Antibody variants against a bacterial Nudix hydrolase domain

The site on this bacterial Nudix hydrolase domain-containing protein posed a problem of mixed chemistry. Acidic, basic and nonpolar groups lay close together across strands, loops and helices, and a binder covering them had to compensate for the water it displaced. All structures and binding effects described here were predicted by computation, not measured.

Target sequence: MSSDHSPSPIGPVAATLAAVIHQDRILLIRRANRPDAGRWAFPGGKIRAGETIMAAAHRELTEETGVQGQAMQLFDALDVFDREPSARPLAYSHFILIAVLFRWQQGEPQAGDDALDARWFSNAELDSLDVAHSFDVVRVARRALALATTQDQAGQA

Starting antibody Fv: VH: QVQLQQSGPRLVRPSQTLSLTCAISGDSVSKRGIRWSWIRQSPSRGLEWLGRTIYHKEWFNEYAVSVKSRITVNPDTSRNQFTLQLNSVTPEDTALYYCARSPNVRKRNRLDYWGQGTLVTVSS VL: QSALTQPASVSGSPGQSITISCTGTSSDVGFYNSFTWYQQHPDKAPKVLLYYVSKRASGVSSRFSGSKSGNTASLTISGLQAEDQADYHCSSYAPNSPGVFGGGTKLTVL

Predicted starting complex, target first:
């Protein structure tokens, strides 16, 4: 018995993203790969075998942007579906992205091999930015910015 | 050694399209991650980044907001060159136009090779 | 208005050291170690001198050095020579464009 889907979904793939905050700005990269090539999203990627969520987020952050950050917490999870443009309607890939909050520590953003660019954006700038539709970028970014503000206030005694 | 050679008309009438070509030797326009830019210079505005194209499995462009509605940058792999088209020009577009190269994406904001420049006058 | 401010001109005598400043004027410009300096002789294209604040491009004399304090980058030229007479441009990271340039500084060697 063969599937009507070729290629078939392999099943959910665990992935992560790094939401890095520096002085009320969020770090985004301009994607080079599908889905949403040419649009802005978080640095991130697949979690490797034997790798923790936080280690994967830190590795992807460094690889895609050259930025180092202090991992703070996991704060969100989302479904991302990648549909091949020429495939039948039922062919897709499914990623589960776990979002990790970081505070910037060092390094200037510089896009890695699989990103077109890396830049800091303010909350207001997100409204006019051509963000990746598949990654719910604006909602996740605003949640990260809000959490970073709460942590800054809690740290003041 | 990378060399950028510019060509195109030096006088353009208002409302017409400014079109310039940048021919590349010593490198490939389709080399992955290399950014190919157009910049212009005028006494009133100084240096101004207009737009760029980059090949990364497919072509991607980025344009300055001030010209985004009028500008197109097109690579031509068969001739190893890239072009600037700026539509609906006005005298404010009079400037010295340069093409330039940035190395791979990790070294953005460094324009390491420049064309010789083309002074384009927009007047009636 | 440029997001990077440079003095319009500076001057110095042969053998002296001079410094040209470049200051970010918005909240997003000048935070980062992304400053690049270009030298432009009359009727010539700009040539990169320094990038990432202080890293010299290939073939650039060690007489050219760069530094940054806060949101101000500085280009220092030691042992000033006649051929250093040129325009100097800084550029930096900008969130809404490929980059932004300062207004340029004309260096006169007396």
């Amino acid at each position: 018995m063969s599937s009507d889907h070729s290629p078939s979904p392999i099943g959910p793939v665990a992935a992560t993203l790094a939401a890095v905050i520096h002085q009320d700005r969020i770090l985004l990269i301009r994607r080079a790969n599908r889905p949403d090539a040419g649009r802005w999203a978080f640095p991130g990627g697949k979690i490797r075998a034997g790798e923790t969520i936080m280690a994967a987020a830190h590795r992807e952050l460094t690889e895609e942007t050259g930025v180092q950050g202090q991992a703070m917490q996991l704060f969100d999870a989302l479904d991302v579906f990648d549909r091949e443009p020429s495939a039948r309607p039922l062919a897709y890939s499914h990623f589960i992205l776990i979002a990790v909050l970081f505070r910037w520590q060092q390094g200037e953003p510089q896009a890695g091999d699989d990103a077109l660019d890396a830049r800091w954006f303010s909350n207001a700038e997100l409204d006019s930015l051509d963000v990746a539709h598949s990654f719910d970028v604006v909602r996740v970014a605003r949640r990260a910015l809000a959490l970073a503000t709460t942590q800054d206030q809690a740290g003041q005694a | 050694q990378v060399q950028l050679q510019q060509s195109g008309p030096r006088l353009v009438r208002p409302s017409q399209t400014l079109s310039l070509t940048c021919a590349i030797s010593g490198d490939s326009v389709s080399k992955r991650g290399i950014r190919w830019s157009w910049i212009r210079q005028s006494p009133s505005r100084g240096l101004e980044w207009l737009g760029r194209t980059i090949y990364h499995k497919e072509w991607f462009n980025e344009y300055a907001v001030s010209v985004k509605s009028r500008i197109t940058v097109n690579p031509d792999t068969s001739r190893n060159q890239f072009t600037l088209q700026l539509n609906s020009v006005t005298p404010e577009d009079t400037a010295l136009y340069y093409c330039a190269r940035s190395p791979n994406v990790r070294k953005r904001n460094r324009l390491d090779y420049w064309g010789q420049g083309t002074l384009v006058t927009v007047s009636s | 208005q440029s997001a990077l401010t440079q003095p319009a001109s500076v001057s110095g005598s042969p053998g002296q050291s001079i410094t040209i400043s470049c200051t970010g004027t918005s909240s997003d410009v000048g935070f980062y170690n992304s400053f690049t300096w270009y030298q432009q002789h009359p009727d010539k294209a700009p040539k990169v001198l320094l990038y990432y604040v202080s890293k010299r491009a290939s073939g650039v004399s060690s007489r050219f050095s760069g530094s940054k304090s806060g949101n101000t980058a500085s280009l220092t030229i030691s042992g000033l020579q006649a051929e250093d007479q040129a325009d100097y441009h800084c550029s930096s990271y900008a969130p809404n464009s490929p980059g932004v340039f300062g207004g340029g500084t004309k260096l006169t060697v007396l």

Binder residues carry H: for the heavy chain or L: for the light chain, and target residues have no prefix. Numbering is sequential along each chain. Each round edited the parent sequence, meaning the best design up to that point.

Round 1. L:Y93R replaced a tyrosine in CDR-L3, whose contacts were unknown because the starting design could not be placed reliably on the target. With this edit, predicted binding increased, and the variant became the parent sequence. The arginine formed salt bridges with E108 and D117 and hydrogen bonds to the backbone of P109 and A118. Its long, positive side chain probably anchored the loop among these acids and carbonyls.

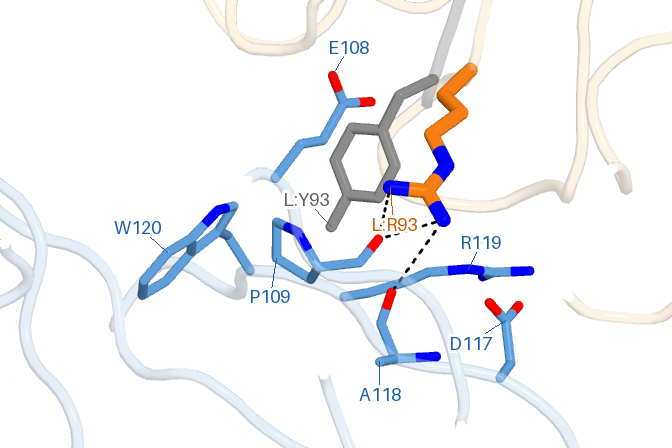
L:Y93R beside E108, P109, D117 and A118, with the old side chain gray, the new one orange and target residues blue. Each close-up shows one of several predicted models, with close polar atoms joined by dashes; some don't hold up in repeat predictions, and the text doesn't count them.

Round 2. L:Y32F removed the hydroxyl from a CDR-L1 tyrosine that lay against E108 and W120 and hydrogen-bonded to the W120 backbone. The modelled interaction was weaker than that of the parent sequence, and the edit was dropped. No reliable pose emerged, so loss of the hydrogen bond was only a plausible explanation.

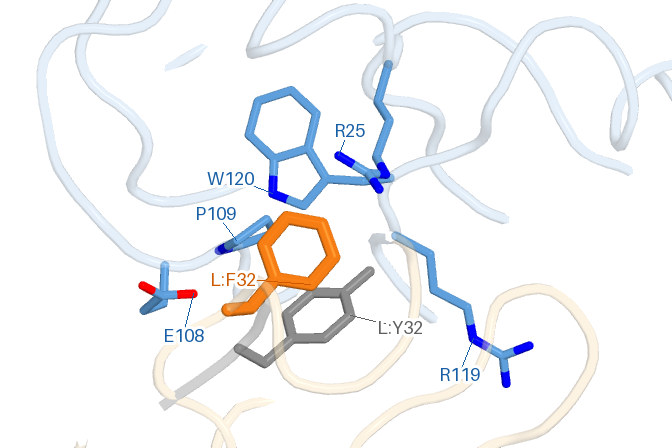
L:Y32F with R25, E108, P109, R119 and W120.

Round 3. L:P95S changed a CDR-L3 proline that only grazed R119, F121 and E125. The computed complex appeared more stable, and the edit was kept. The serine rested against F121 and hydrogen-bonded to E125, while its backbone bonded to R119. Serine offers a hydroxyl and a backbone NH, both absent from proline, which probably suited this polar patch.

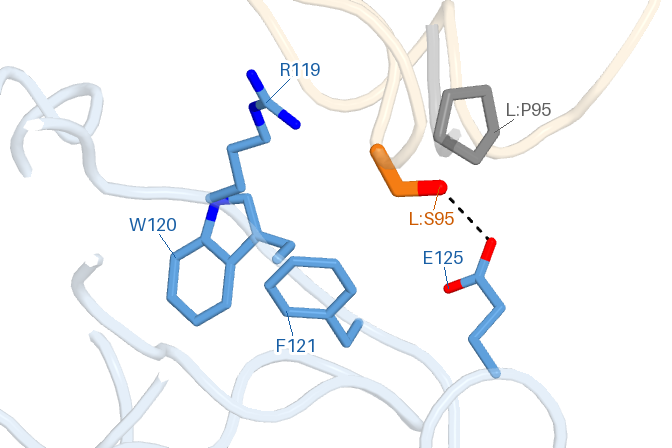
L:P95S with R119, W120, F121 and E125.

Round 4. H:H56L + L:Y32T altered a CDR-H2 histidine that touched A32 and L116 and bonded to the D113 backbone, along with the tyrosine beside E108 and W120. Binding was expected to fall sharply, so neither edit was kept. Leucine still touched A32 and L116, and threonine hydrogen-bonded to E108, but the bonds to the D113 and W120 backbones disappeared. The L:A94 backbone gained a bond to R119, and L:R93 came near that residue's like charge. The lost bonds may have been responsible, though the edits could not be judged separately.

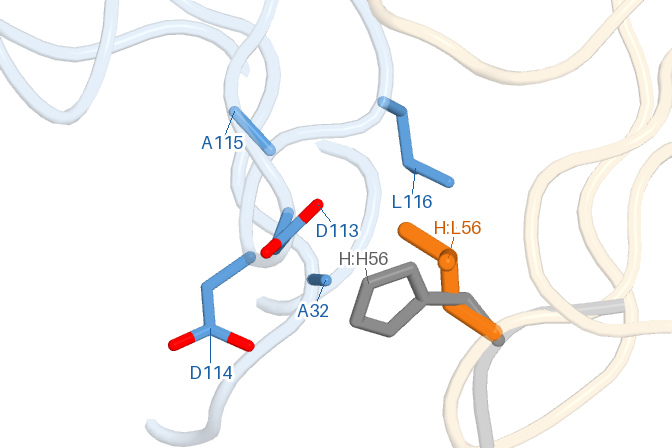
H:H56L with A32, D113, D114 and L116.

Round 5. H:R108K + L:Y32H changed a CDR-H3 arginine with no lasting target contact and the tyrosine bonded to W120. The binder's predicted interaction roughly matched that of the parent sequence, which was retained. Lysine brushed Q110, and L:Y52 settled against E108. Histidine preserved both the packing and the backbone bond at W120, suggesting that another ring able to donate a hydrogen bond could serve here, although it was not tested alone.

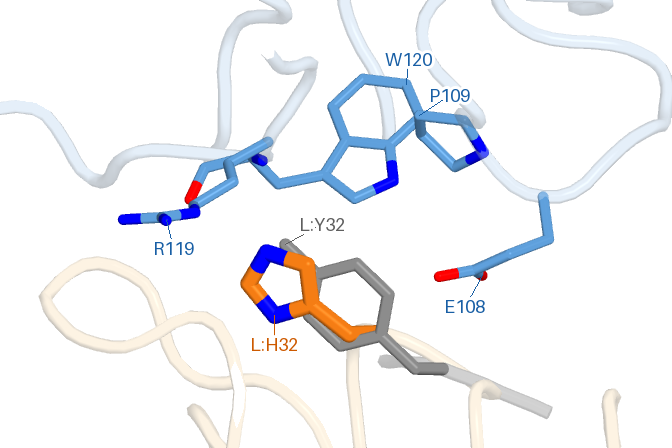
L:Y32H with E108, P109, R119 and W120.

Round 6. L:Y32R put a flexible cation in place of the ring lying against E108 and W120. The modelled complex appeared less stable, and the edit was discarded. Arginine touched W120 without bonding to its backbone, while L:R93 lost its bond to P109 and sat close to positive R119. Carrying hydrogen bond donors was apparently insufficient without suitable geometry.

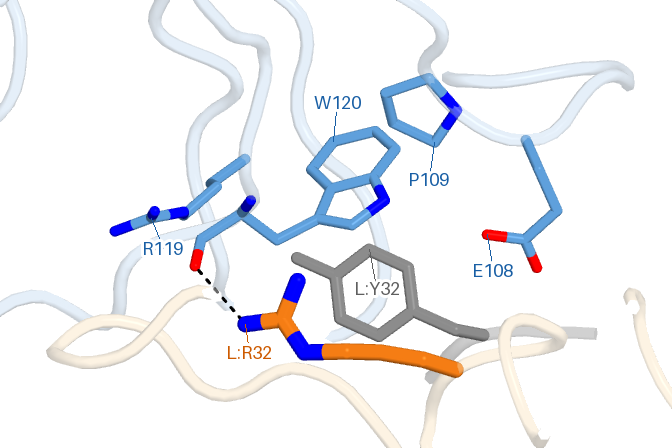
L:Y32R with E108, P109, R119 and W120.

Round 7. L:F31Y added a hydroxyl to a CDR-L1 ring nestled against H22, Q23, R25 and W120. Binding was expected to stay about level, and the parent sequence stood. Tyrosine kept that packing, added hydrogen bonds to Q23 and D24, and bonded to W120 through its own backbone. The new bonds may only have repaid the cost of taking those polar groups out of water.

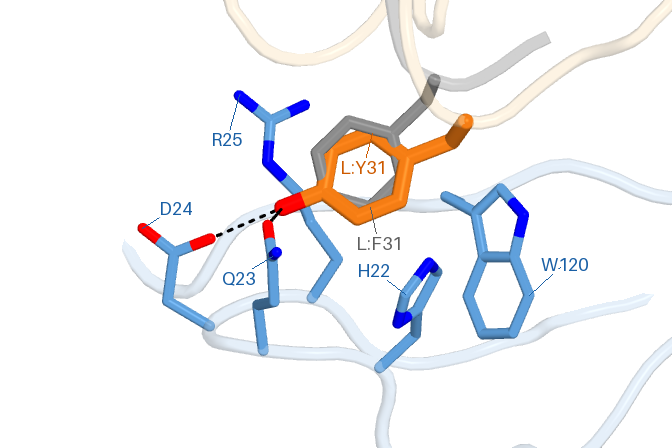
L:F31Y with H22, Q23, D24, R25 and W120.

Round 8. L:Y32A cut the tyrosine contacting E108 and W120 down to a methyl side chain. The computed interaction was far weaker, so tyrosine stayed. Alanine scarcely reached E108 and made no contact with W120. Although L:Y52 now met E108, L:R93 again lost its P109 bond and approached R119. Removing the ring and hydroxyl probably cost direct contacts and also unsettled the neighbouring loop.

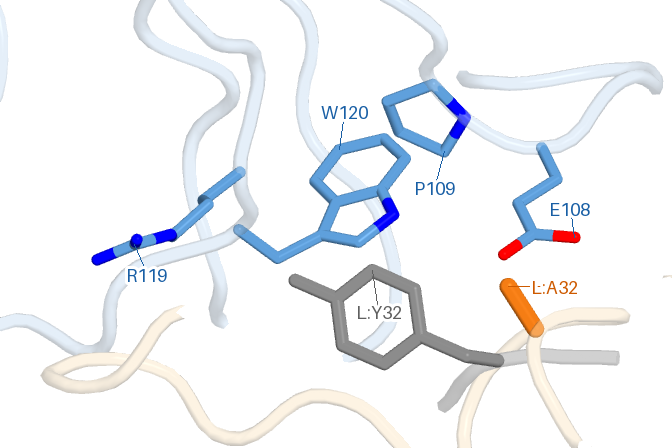
L:Y32A with E108, P109, R119 and W120.

Round 9. H:V105N + L:F31Q put amides in place of a CDR-H3 valine touching A111 and the ring against H22, Q23, R25 and W120. The predicted complex appeared less stable, and the pair was set aside. Asparagine held no steady contact, though H:R106 now touched G112. Glutamine bonded to the H22 backbone and lay against H22 and W120, but no longer Q23 or R25. Reduced nonpolar packing at either position could explain the decline.

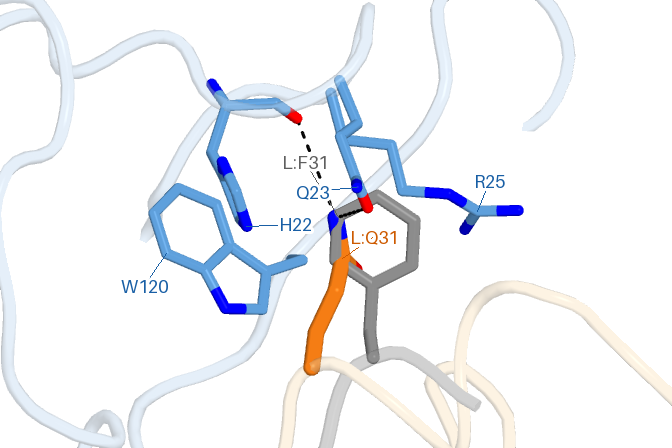
L:F31Q with H22, Q23, R25 and W120.

Round 10. L:Y32F + L:S97E changed the tyrosine bonded to W120 and a CDR-L3 serine that skimmed R119. Binding was expected to drop far below that of the parent sequence, and neither edit was adopted. Phenylalanine lay against P109 and W120 without the backbone bond, while glutamate merely skimmed R119. The missing bond was a likely contributor, but this pair alone could not establish that.

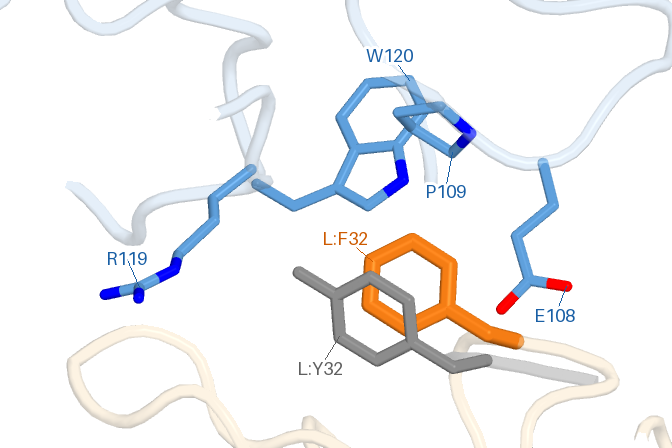
L:Y32F with E108, P109, R119 and W120.

Round 11. L:S97D placed an acid at the same serine on the fringe of R119. The modelled interaction was weaker, and serine was retained. Aspartate made similarly faint contact and formed no salt bridge, so the contacts did not explain the loss.

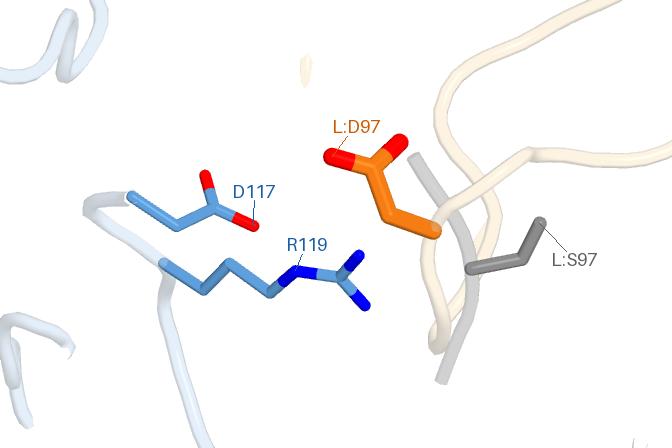
L:S97D with D117 and R119.

Round 12. L:Y32F was tried alone again, now in a parent sequence containing L:S95, where the tyrosine still touched E108 and bonded to W120. The computed complex appeared much less stable, and the edit was rejected. Phenylalanine kept only the W120 packing, and L:R93 drew near R119. Because the edit removed just the hydroxyl, it gave the clearest evidence that the bond to the target backbone mattered.

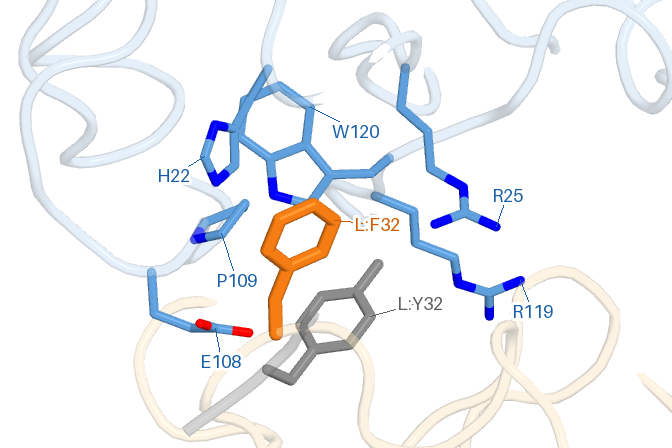
L:Y32F with H22, R25, E108, P109, R119 and W120.

Round 13. H:K57N + L:S95F replaced a CDR-H2 lysine hydrogen-bonded to N33 and the serine that engaged R119, F121 and E125. Predicted binding decreased, leaving the parent sequence unchanged. Asparagine hardly reached N33, and phenylalanine lay against F121 and E125 without the serine's hydrogen bonds. Polar contacts were lost at both positions, and either loss might have contributed.

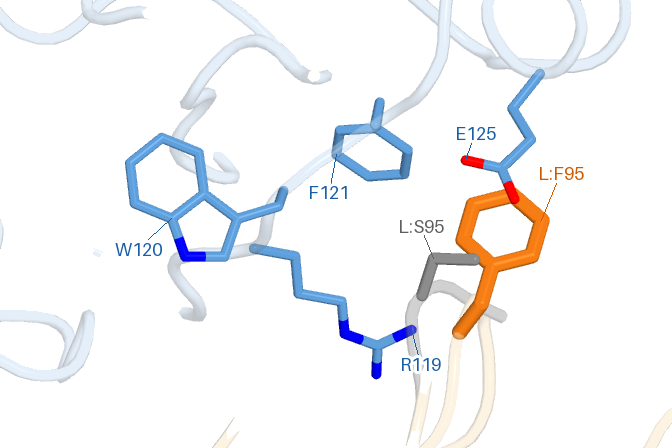
L:S95F with R119, W120, F121 and E125.

Round 14. L:N96L + L:G99Y changed a CDR-L3 asparagine that brushed R119 and a nearby glycine with no persistent target contact. The binder was predicted to interact more strongly, and both edits entered the parent sequence. Leucine packed against F121, while tyrosine found no steady partner on the target. L:Y32 gained contact with R119, and L:S95 gained bonds to R25 and the W120 backbone, although L:D28 lost its salt bridge with R25. Nonpolar packing or a reshaped loop may have helped, but neither edit could be credited alone.

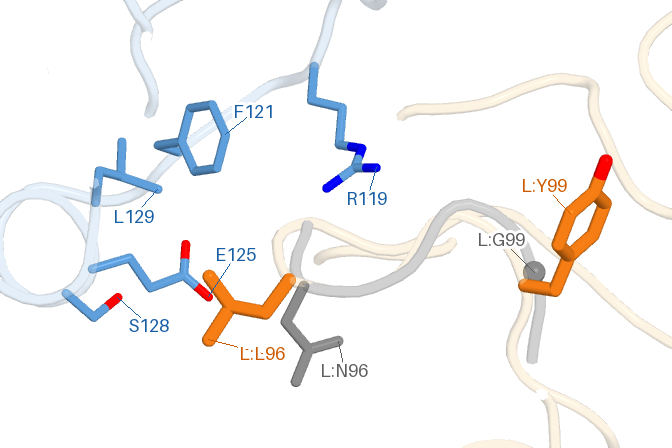
L:N96L + L:G99Y with R119, F121, E125, S128 and L129.

Round 15. L:S95M replaced the serine that now touched F121 and hydrogen-bonded with R25, R119, W120 and E125. The modelled complex appeared far less stable, and the edit was not kept. Methionine lay against R25 and E125 with none of those bonds. L:N33 met E108 and L:D28 moved clear of the like-charged E125, but L:Y32 lost its R119 contact and L:R93 its salt bridge with E108. The longer, nonpolar side chain probably disrupted both the local bonds and the seating of its neighbours.

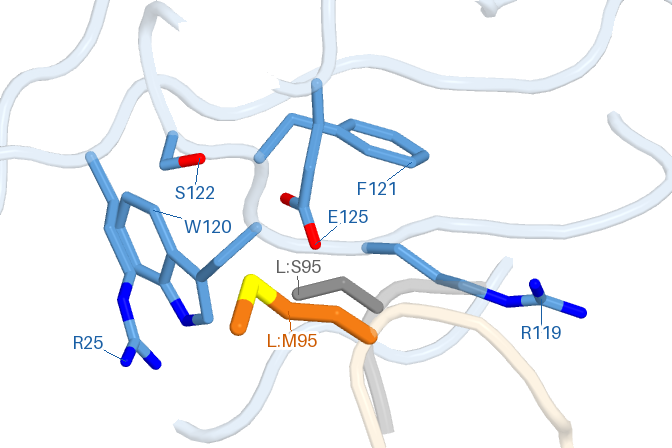
L:S95M with R25, R119, W120, F121 and E125.

The best design overall carried L:Y93R + L:P95S + L:N96L + L:G99Y. It was predicted to bind far better than the starting design, with a confidently modelled interface.

Final sequence: VH: QVQLQQSGPRLVRPSQTLSLTCAISGDSVSKRGIRWSWIRQSPSRGLEWLGRTIYHKEWFNEYAVSVKSRITVNPDTSRNQFTLQLNSVTPEDTALYYCARSPNVRKRNRLDYWGQGTLVTVSS VL: QSALTQPASVSGSPGQSITISCTGTSSDVGFYNSFTWYQQHPDKAPKVLLYYVSKRASGVSSRFSGSKSGNTASLTISGLQAEDQADYHCSSRASLSPYVFGGGTKLTVL

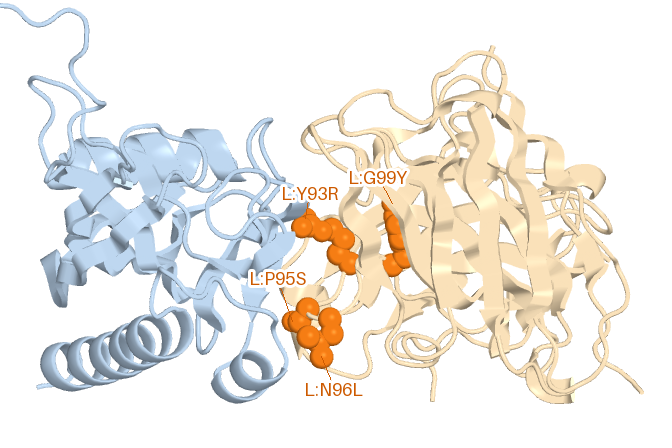
The whole final complex, with the target pale blue, the binder pale orange and side chains that differ from the start as orange spheres.

The predictions favored a binder that engaged the target strand from L116 to F121 through its backbone as well as its side chains. The heavy chain contributed salt bridges from H:R32 to D114, H:R52 to D117 and H:E62 to R119, with H:H56 and H:F60 against L116, though none of these was tested in isolation.

The clearest preferences lay in the light chain. They were arginine at L:93 to reach E108 and D117, a small polar serine at L:95, and a ring at L:32 able to bond to the W120 backbone, meaning tyrosine or possibly histidine. Either phenylalanine or tyrosine suited L:31, and leucine at L:96 was favored together with tyrosine at L:99. The predictions argued against bulky nonpolar side chains at L:95, an acid at L:97, and replacements at L:32 that gave up the hydrogen bond to the target backbone.